The target was the bacterial selenium metabolism protein YedF.

Target sequence: MNNVVDARGLSCPLPVLKAKEAIEKGDEKIEVLVDNNTALENVTRLAKSKGFAVVHQKSVEGDWQIFISREKS

Starting minibinder sequence: GPSYRLMADPSNLEELRRLVRERLPGQEFTVTAEGGELYVRAAGRLFTIPPAAVREASPVSREKIIETQAEILAERIREIVREAAQ

Backbone model:
Amino acid sequence: MNNVVDARGLSCPLPVLKAKEAIEKGDEKIEVLVDNNTALENVTRLAKSKGFAVVHQKSVEGDWQIFISREKS
Amino acid sequence: GPSYRLMADPSNLEELRRLVRERLPGQEFTVTAEGGELYVRAAGRLFTIPPAAVREASPVSREKIIETQAEILAERIREIVREAAQ
Repeated sequence: MNNVVDARGLSCPLPVLKAKEAIEKGDEKIEVLVDNNTALENVTRLAKSKGFAVVHQKSVEGDWQIFISREKS
Repeated sequence: GPSYRLMADPSNLEELRRLVRERLPGQEFTVTAEGGELYVRAAGRLFTIPPAAVREASPVSREKIIETQAEILAERIREIVREAAQ
């Protein structure tokens, strides 16, 4: 089951904390919503450091959607 | 008090430093807080990041916030160190 984490409007480091909590719950596919490039960079860095694949795209509203998935080991 | 003052408290800043040292044993760095910014020096570079802010509406603890900020900073420093070694 995919988990959507809406972290728009949250100050550093809360977007990263919420993404980390989703990863620690064992979710294999996570979508994180952020509204600034710093949060995009930090969430991406955190997820990659834990062995996850990360892709992102900009929504029509200008926010970022970050798709985090566990790489099969 | 206001959430933006978390790292202006010297004991919180020292805890941040301790947690970063724990993640980066043997790595020299400095972190100072001034004017609403954190100033970080590592591997001959100086950069700034916004200090942690907490808006009270959730059960997120001060310790968890500081720990997460330390993790972000440690990963950023690792990145800078790798770049400097190339």

All structures and effects on binding described here were computed by a structure prediction model, and none was measured in a laboratory.

## Variant 1: P51->A

The substitution P51->A replaced a binder loop proline that only grazed target C12. It was predicted to be helpful, and the variant became the current lead. A51 remained just as marginal a contact, but the neighbouring P50 now rested against target C12, while binder K64 lost contact with target L17. Removing the proline ring may have let the backbone settle differently.

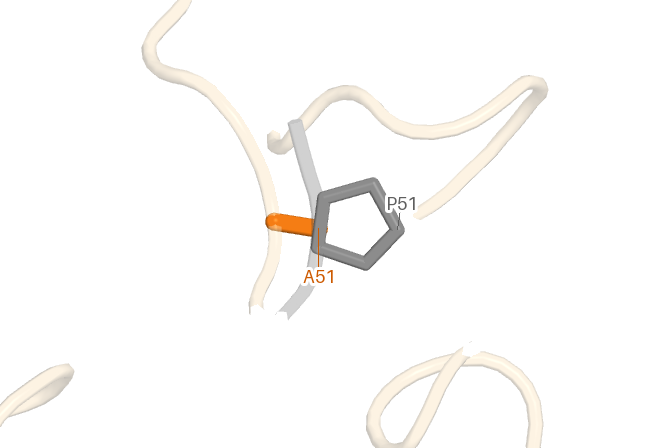
The binder's P51->A site, with the old side chain in gray and the new in orange; target residues, blue in close-ups, are too distant to appear here. These views use one predicted model apiece and draw its polar contacts as dashes; the text follows the consensus of the predictions, so the two can differ.

## Variant 2: R76->M

R76, in the binder's second helix, lay close to the like charge of target R45. With R76->M, the design was predicted to bind worse, and arginine was kept. Methionine found no lasting partner, the binder shifted on the target, and binder A52 lost contact with target P13. The rearrangement may have cost more than any relief of repulsion returned.

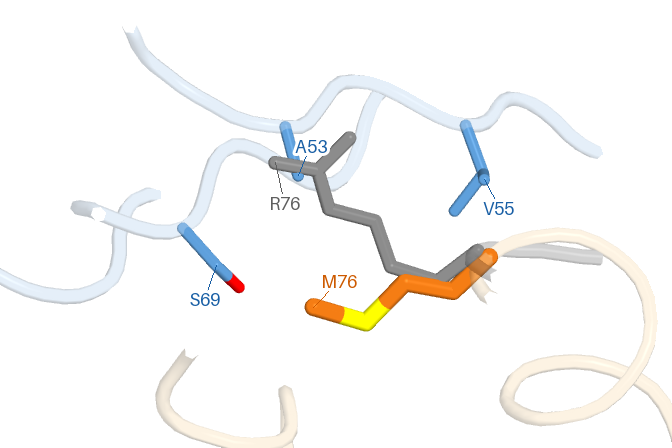
R76->M with target A53, V55 and S69, the old binder superimposed on the new pose.

## Variant 3: S11->R

Binder S11, in the first helix, had no regular contact with the target. S11->R left predicted binding essentially unchanged and was not carried forward. The arginine also found no partner, so its charge was probably too remote to matter.

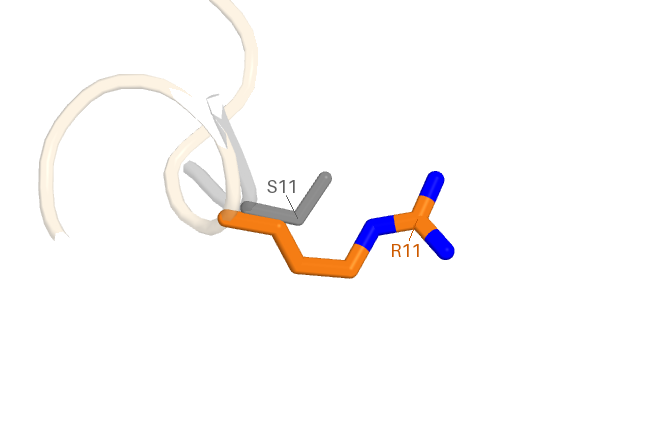
The binder's S11->R site, with no target residue near enough to show.

## Variant 4: E71->Q

E71->Q altered a glutamate in the second helix that formed salt bridges with target K20 and K50 and lay against target L46. The substitution was predicted to be severely damaging, and the current lead stood. The variant could not be placed reliably on the target. Because glutamine keeps nearly the shape of glutamate but lacks its charge, attraction to the two lysines was probably a main anchor.

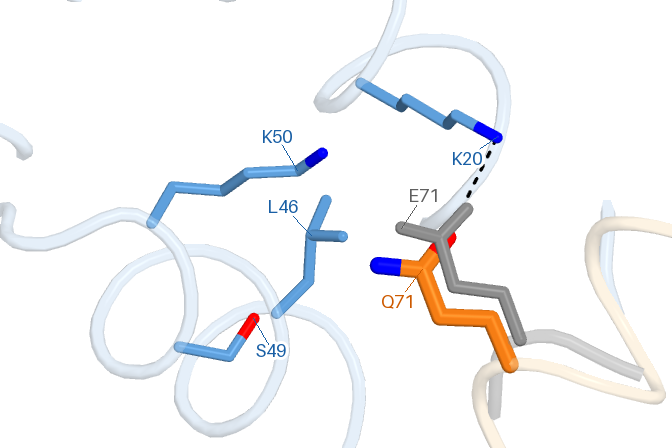
E71->Q with target K20, L46, S49 and K50.

## Variant 5: S3->Y

S3, in the binder's first strand, did not engage the target. The S3->Y variant ranked better and became the current lead, with A51 retained. The tyrosine just reached target S11. Its larger side chain may have extended the edge of the interface, although so light a contact did not fully explain the gain.

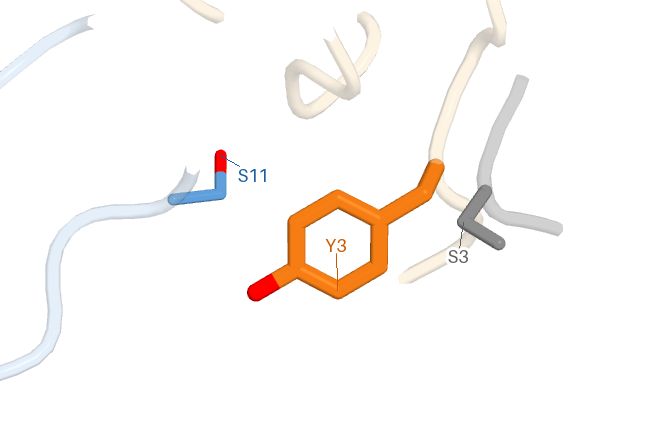
S3->Y with target S11.

## Variant 6: I65->T

I65, in the second helix, sat against target P13. Predicted binding was greatly reduced by I65->T, so isoleucine stayed. No dependable arrangement of the complex emerged. Threonine is branched like isoleucine but is smaller and carries a hydroxyl, and it probably made a poor cover for the nonpolar proline ring.

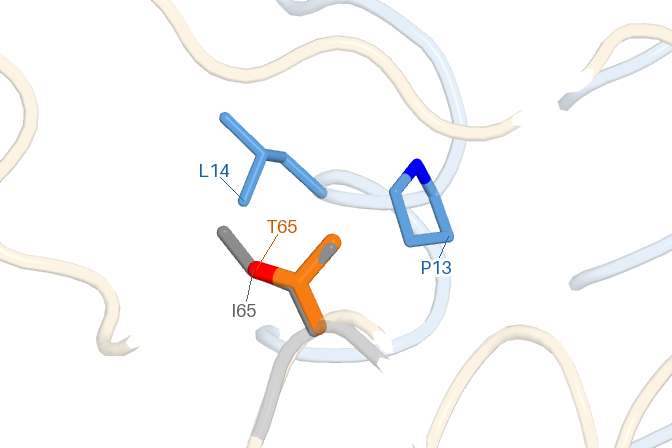
I65->T with target P13 and L14, the variant superimposed on the earlier design's pose.

## Variant 7: V60->F

V60->F enlarged a binder loop residue that touched target L14 and L17. It was predicted to be tolerated, with no clear advantage, and was not adopted. Phenylalanine kept both leucine contacts and also reached target K18 and E21, while binder E79 gained close contact with target R45. The site apparently had room for a ring, but covering more surface did not in itself improve the design.

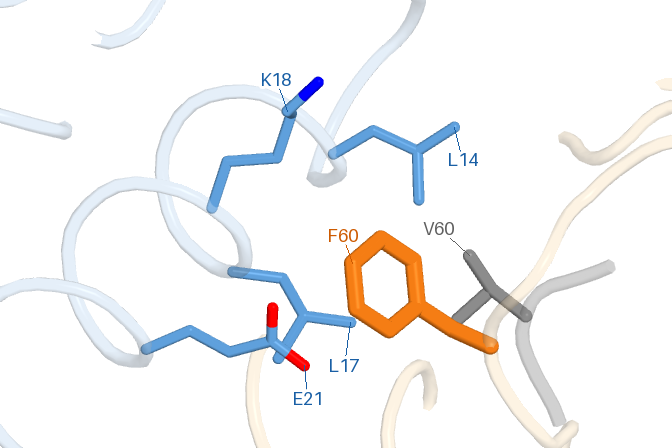
V60->F with target L14, L17, K18 and E21.

## Variant 8: I49->E

I49, in the binder's fourth strand, had no consistent partner on the target. Predicted binding was greatly improved by I49->E, which joined Y3 and A51 in the current lead. The glutamate formed a hydrogen bond with target N42, and binder R76 came to lie against target R45. A carboxylate is a good acceptor for the amide hydrogens of asparagine, so the likely benefit was a directional polar link from a position that had offered none.

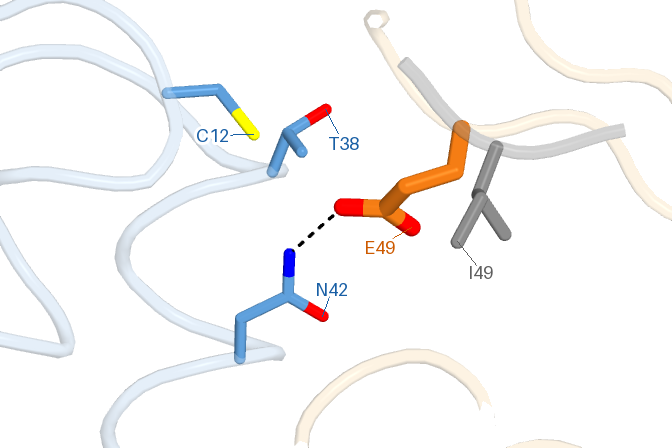
I49->E with target C12, T38 and N42.

## Variant 9: A52->M

A52->M lengthened a binder loop residue that lightly brushed target C12 and P13. The substitution was predicted to be harmful and was dropped. Methionine pressed against target P13 and the binder moved. Binder K64 and E67 gained salt bridges to target E24 and K20, respectively, and binder T68 gained a hydrogen bond to that same lysine. However, binder E49 lost its bond to target N42, and binder P50 left target C12 and T38. The added bulk seemed to pry away contacts worth more than the new ones.

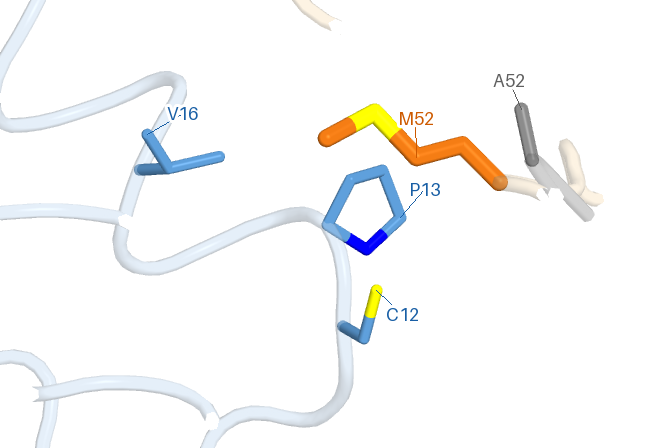
A52->M with target C12, P13 and V16, the old binder superimposed on the new pose.

## Variant 10: E14->R

E14->R reversed a charge in the binder's first helix, at a position outside the interface. It was predicted to be harmless but no improvement, and the current lead was retained. Arginine did not engage the target either. The backbone hydrogen bond between binder A53 and target C12 disappeared, with no evident cost.

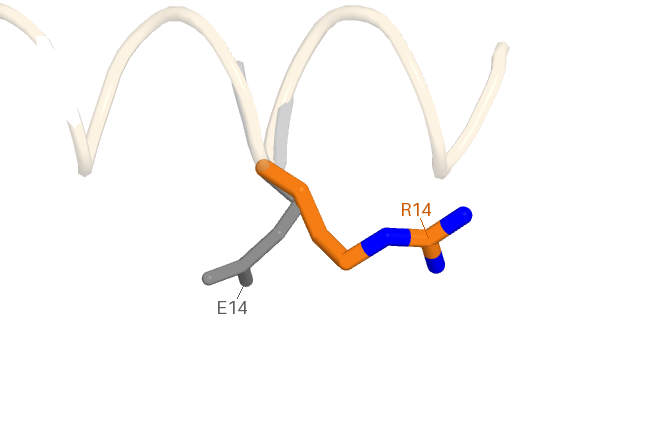
The binder's E14->R site, with no target residue near enough to show.

## Variant 11: I65->L

I65->L exchanged the binder isoleucine beside target P13 for its isomer. The variant ranked about level with the current lead, which kept I65. Leucine preserved the proline contact and added one with target L14. Set beside the threonine result, this suggested that size and nonpolar character mattered more than the exact branching.

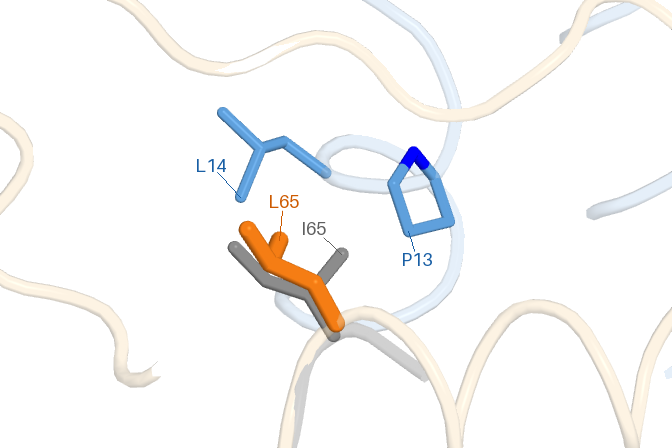
I65->L with target P13 and L14.

## Variant 12: I72->F

I72, in the second helix, nestled among target P13, V16 and N42. The I72->F variant was predicted to bind far worse and was set aside. Its position on the target was too uncertain for contacts to be assigned. Phenylalanine is also hydrophobic, so the likely problem was shape: a broad, rigid ring may not have fitted the space that isoleucine filled.

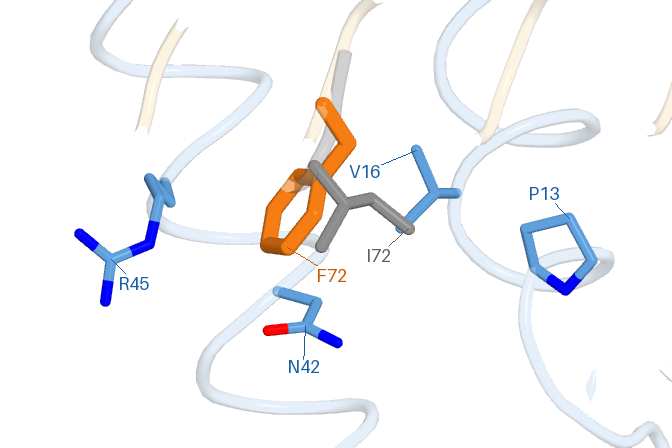
I72->F with target P13, V16, N42 and R45.

## Variant 13: I65->E

I65->E placed a charge where the binder's isoleucine met target P13. The variant ranked worse and was not kept. Glutamate lay against target P13 and L14, while binder V60 lost contact with target L17. Binder A52 gained contact with target P13, binder K64 a salt bridge to target E21, and binder T68 a hydrogen bond to target K20. These additions probably failed to repay the cost of a carboxylate beside nonpolar residues. Glutamate's longer carbon stem might explain why it fared less badly than threonine had in an earlier lead.

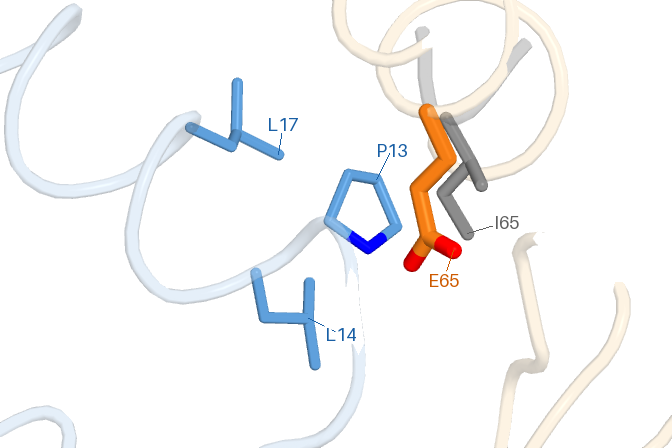
I65->E with target P13, L14 and L17.

## Variant 14: R76->I

In the current lead, binder R76 rested against target R45 despite their like charges. Predicted binding was about the same after R76->I, and arginine remained. Isoleucine kept that contact. Binder Y3, V60 and E79 gained close contacts with target S11, L14 and R45, respectively, while binder I72 lost its contact with target P13. Removing the charge brought no net benefit, which suggested that any repulsion was modest.

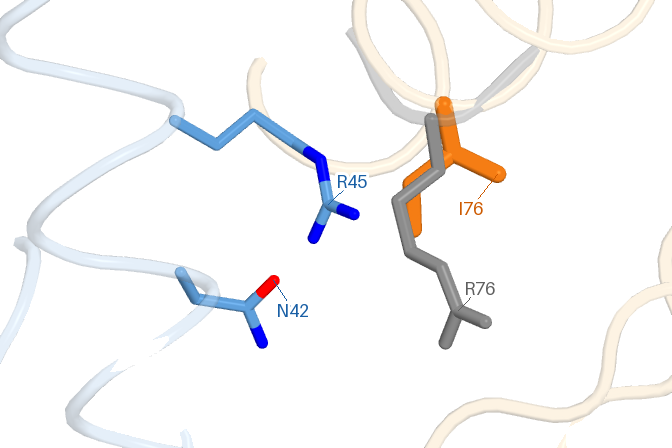
R76->I with target N42 and R45.

## Variant 15: T48->P

T48, in the binder's fourth strand, made no sustained contact with the target. T48->P was predicted to be tolerated, without a gain, and was not taken up. The proline likewise stayed clear of the target. Proline often disrupts strands, but the backbone here apparently accommodated it.

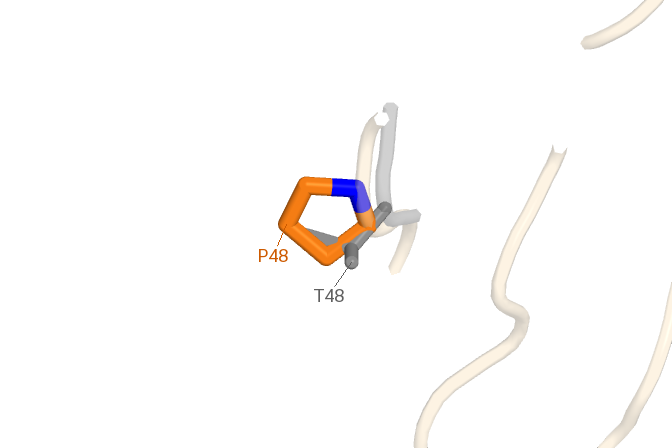
The binder's T48->P site, with no target residue near enough to show.

## Variant 16: A53->T

Binder A53, in the fifth strand, used its backbone to form hydrogen bonds with target S11 and the backbone of target C12. With A53->T, predicted binding was effectively unchanged, and alanine stayed. Threonine kept the backbone bond to target S11 and added another hydrogen bond to that serine, but the bond to target C12 was lost. The exchange appeared to be roughly even.

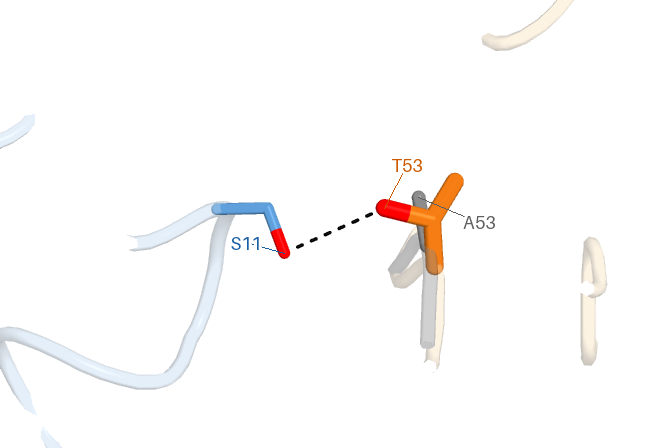
The binder's A53->T substitution with target S11.

## Variant 17: R76->A

R76->A trimmed the binder arginine beside target R45 to a methyl group. The substitution was predicted to be neutral, and the current lead did not change. Even alanine touched target R45, implying that a long side chain was unnecessary here.

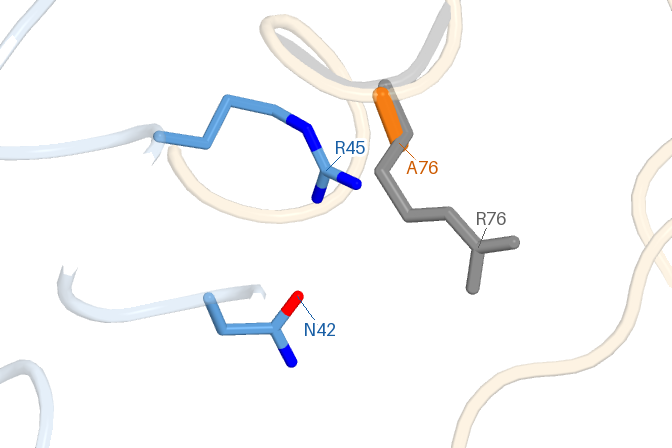
R76->A with target N42 and R45.

## Variant 18: R76->Y

R76->Y put an aromatic ring in place of the same arginine facing target R45. The variant ranked alongside the current lead and did not replace it. Tyrosine maintained the contact, although binder A53 lost its backbone bond to target C12. The position thus seemed permissive in both size and chemistry. Methionine had been tested before Y3 and E49 were present, and the contacts did not reveal whether that background or the side chain itself made it the exception.

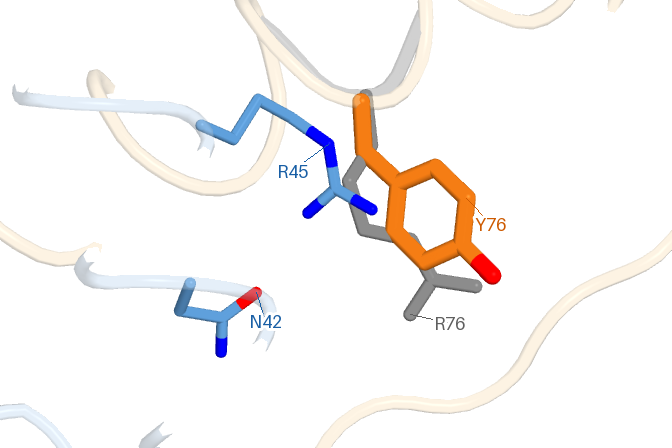
R76->Y with target N42 and R45.

## Variant 19: I72->Q

I72->Q introduced a polar amide where the binder's isoleucine met target P13, V16 and N42. Predicted binding was reduced, and isoleucine was retained. Glutamine touched the same residues, so a loss of partners did not explain the result. More likely, a flexible polar group was poorly suited to partial burial against proline and valine.

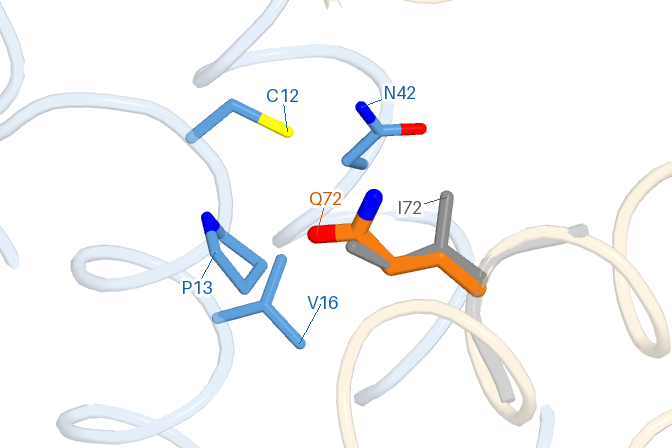
I72->Q with target C12, P13, V16 and N42.

## The resulting design and the target's preferences

The best design overall was variant 8, which combined S3->Y, I49->E and P51->A and was predicted to bind far better than the starting minibinder.

Final sequence: GPYYRLMADPSNLEELRRLVRERLPGQEFTVTAEGGELYVRAAGRLFTEPAAAVREASPVSREKIIETQAEILAERIREIVREAAQ

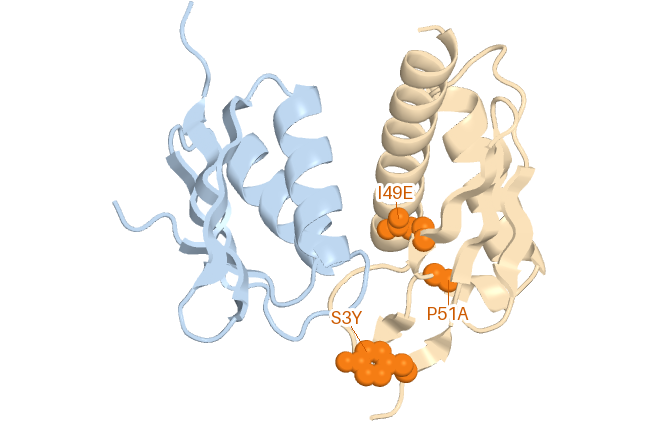
The whole final complex, with the target in pale blue, the binder in pale orange and the side chains that differ from the start as orange spheres.

The predictions favored a binder whose second helix covered the nonpolar patch of target P13, V16 and L17, using I65, T68 and I72 with support from K64 and the loop residue V60. Binder position 65 did best with isoleucine or leucine, and position 72 preferred isoleucine to either phenylalanine or glutamine. Beside this patch, a negative charge at binder position 71 appeared essential for pairing with target K20 and K50. Binder E75 and E79 met target R45, although neither was varied.

Along the adjoining stretch of the binder, the predictions favored glutamate at position 49 to bond with target N42, and alanines at 51 and 52, with P50 and the A53 backbone lying against target C12. Tyrosine was preferred to serine at binder position 3, for less clear reasons, while positions 60 and 76 offered some latitude but no gain. The changes to avoid were neutralizing binder E71, putting polar side chains at 65 or 72, and adding bulk at 52 or 72.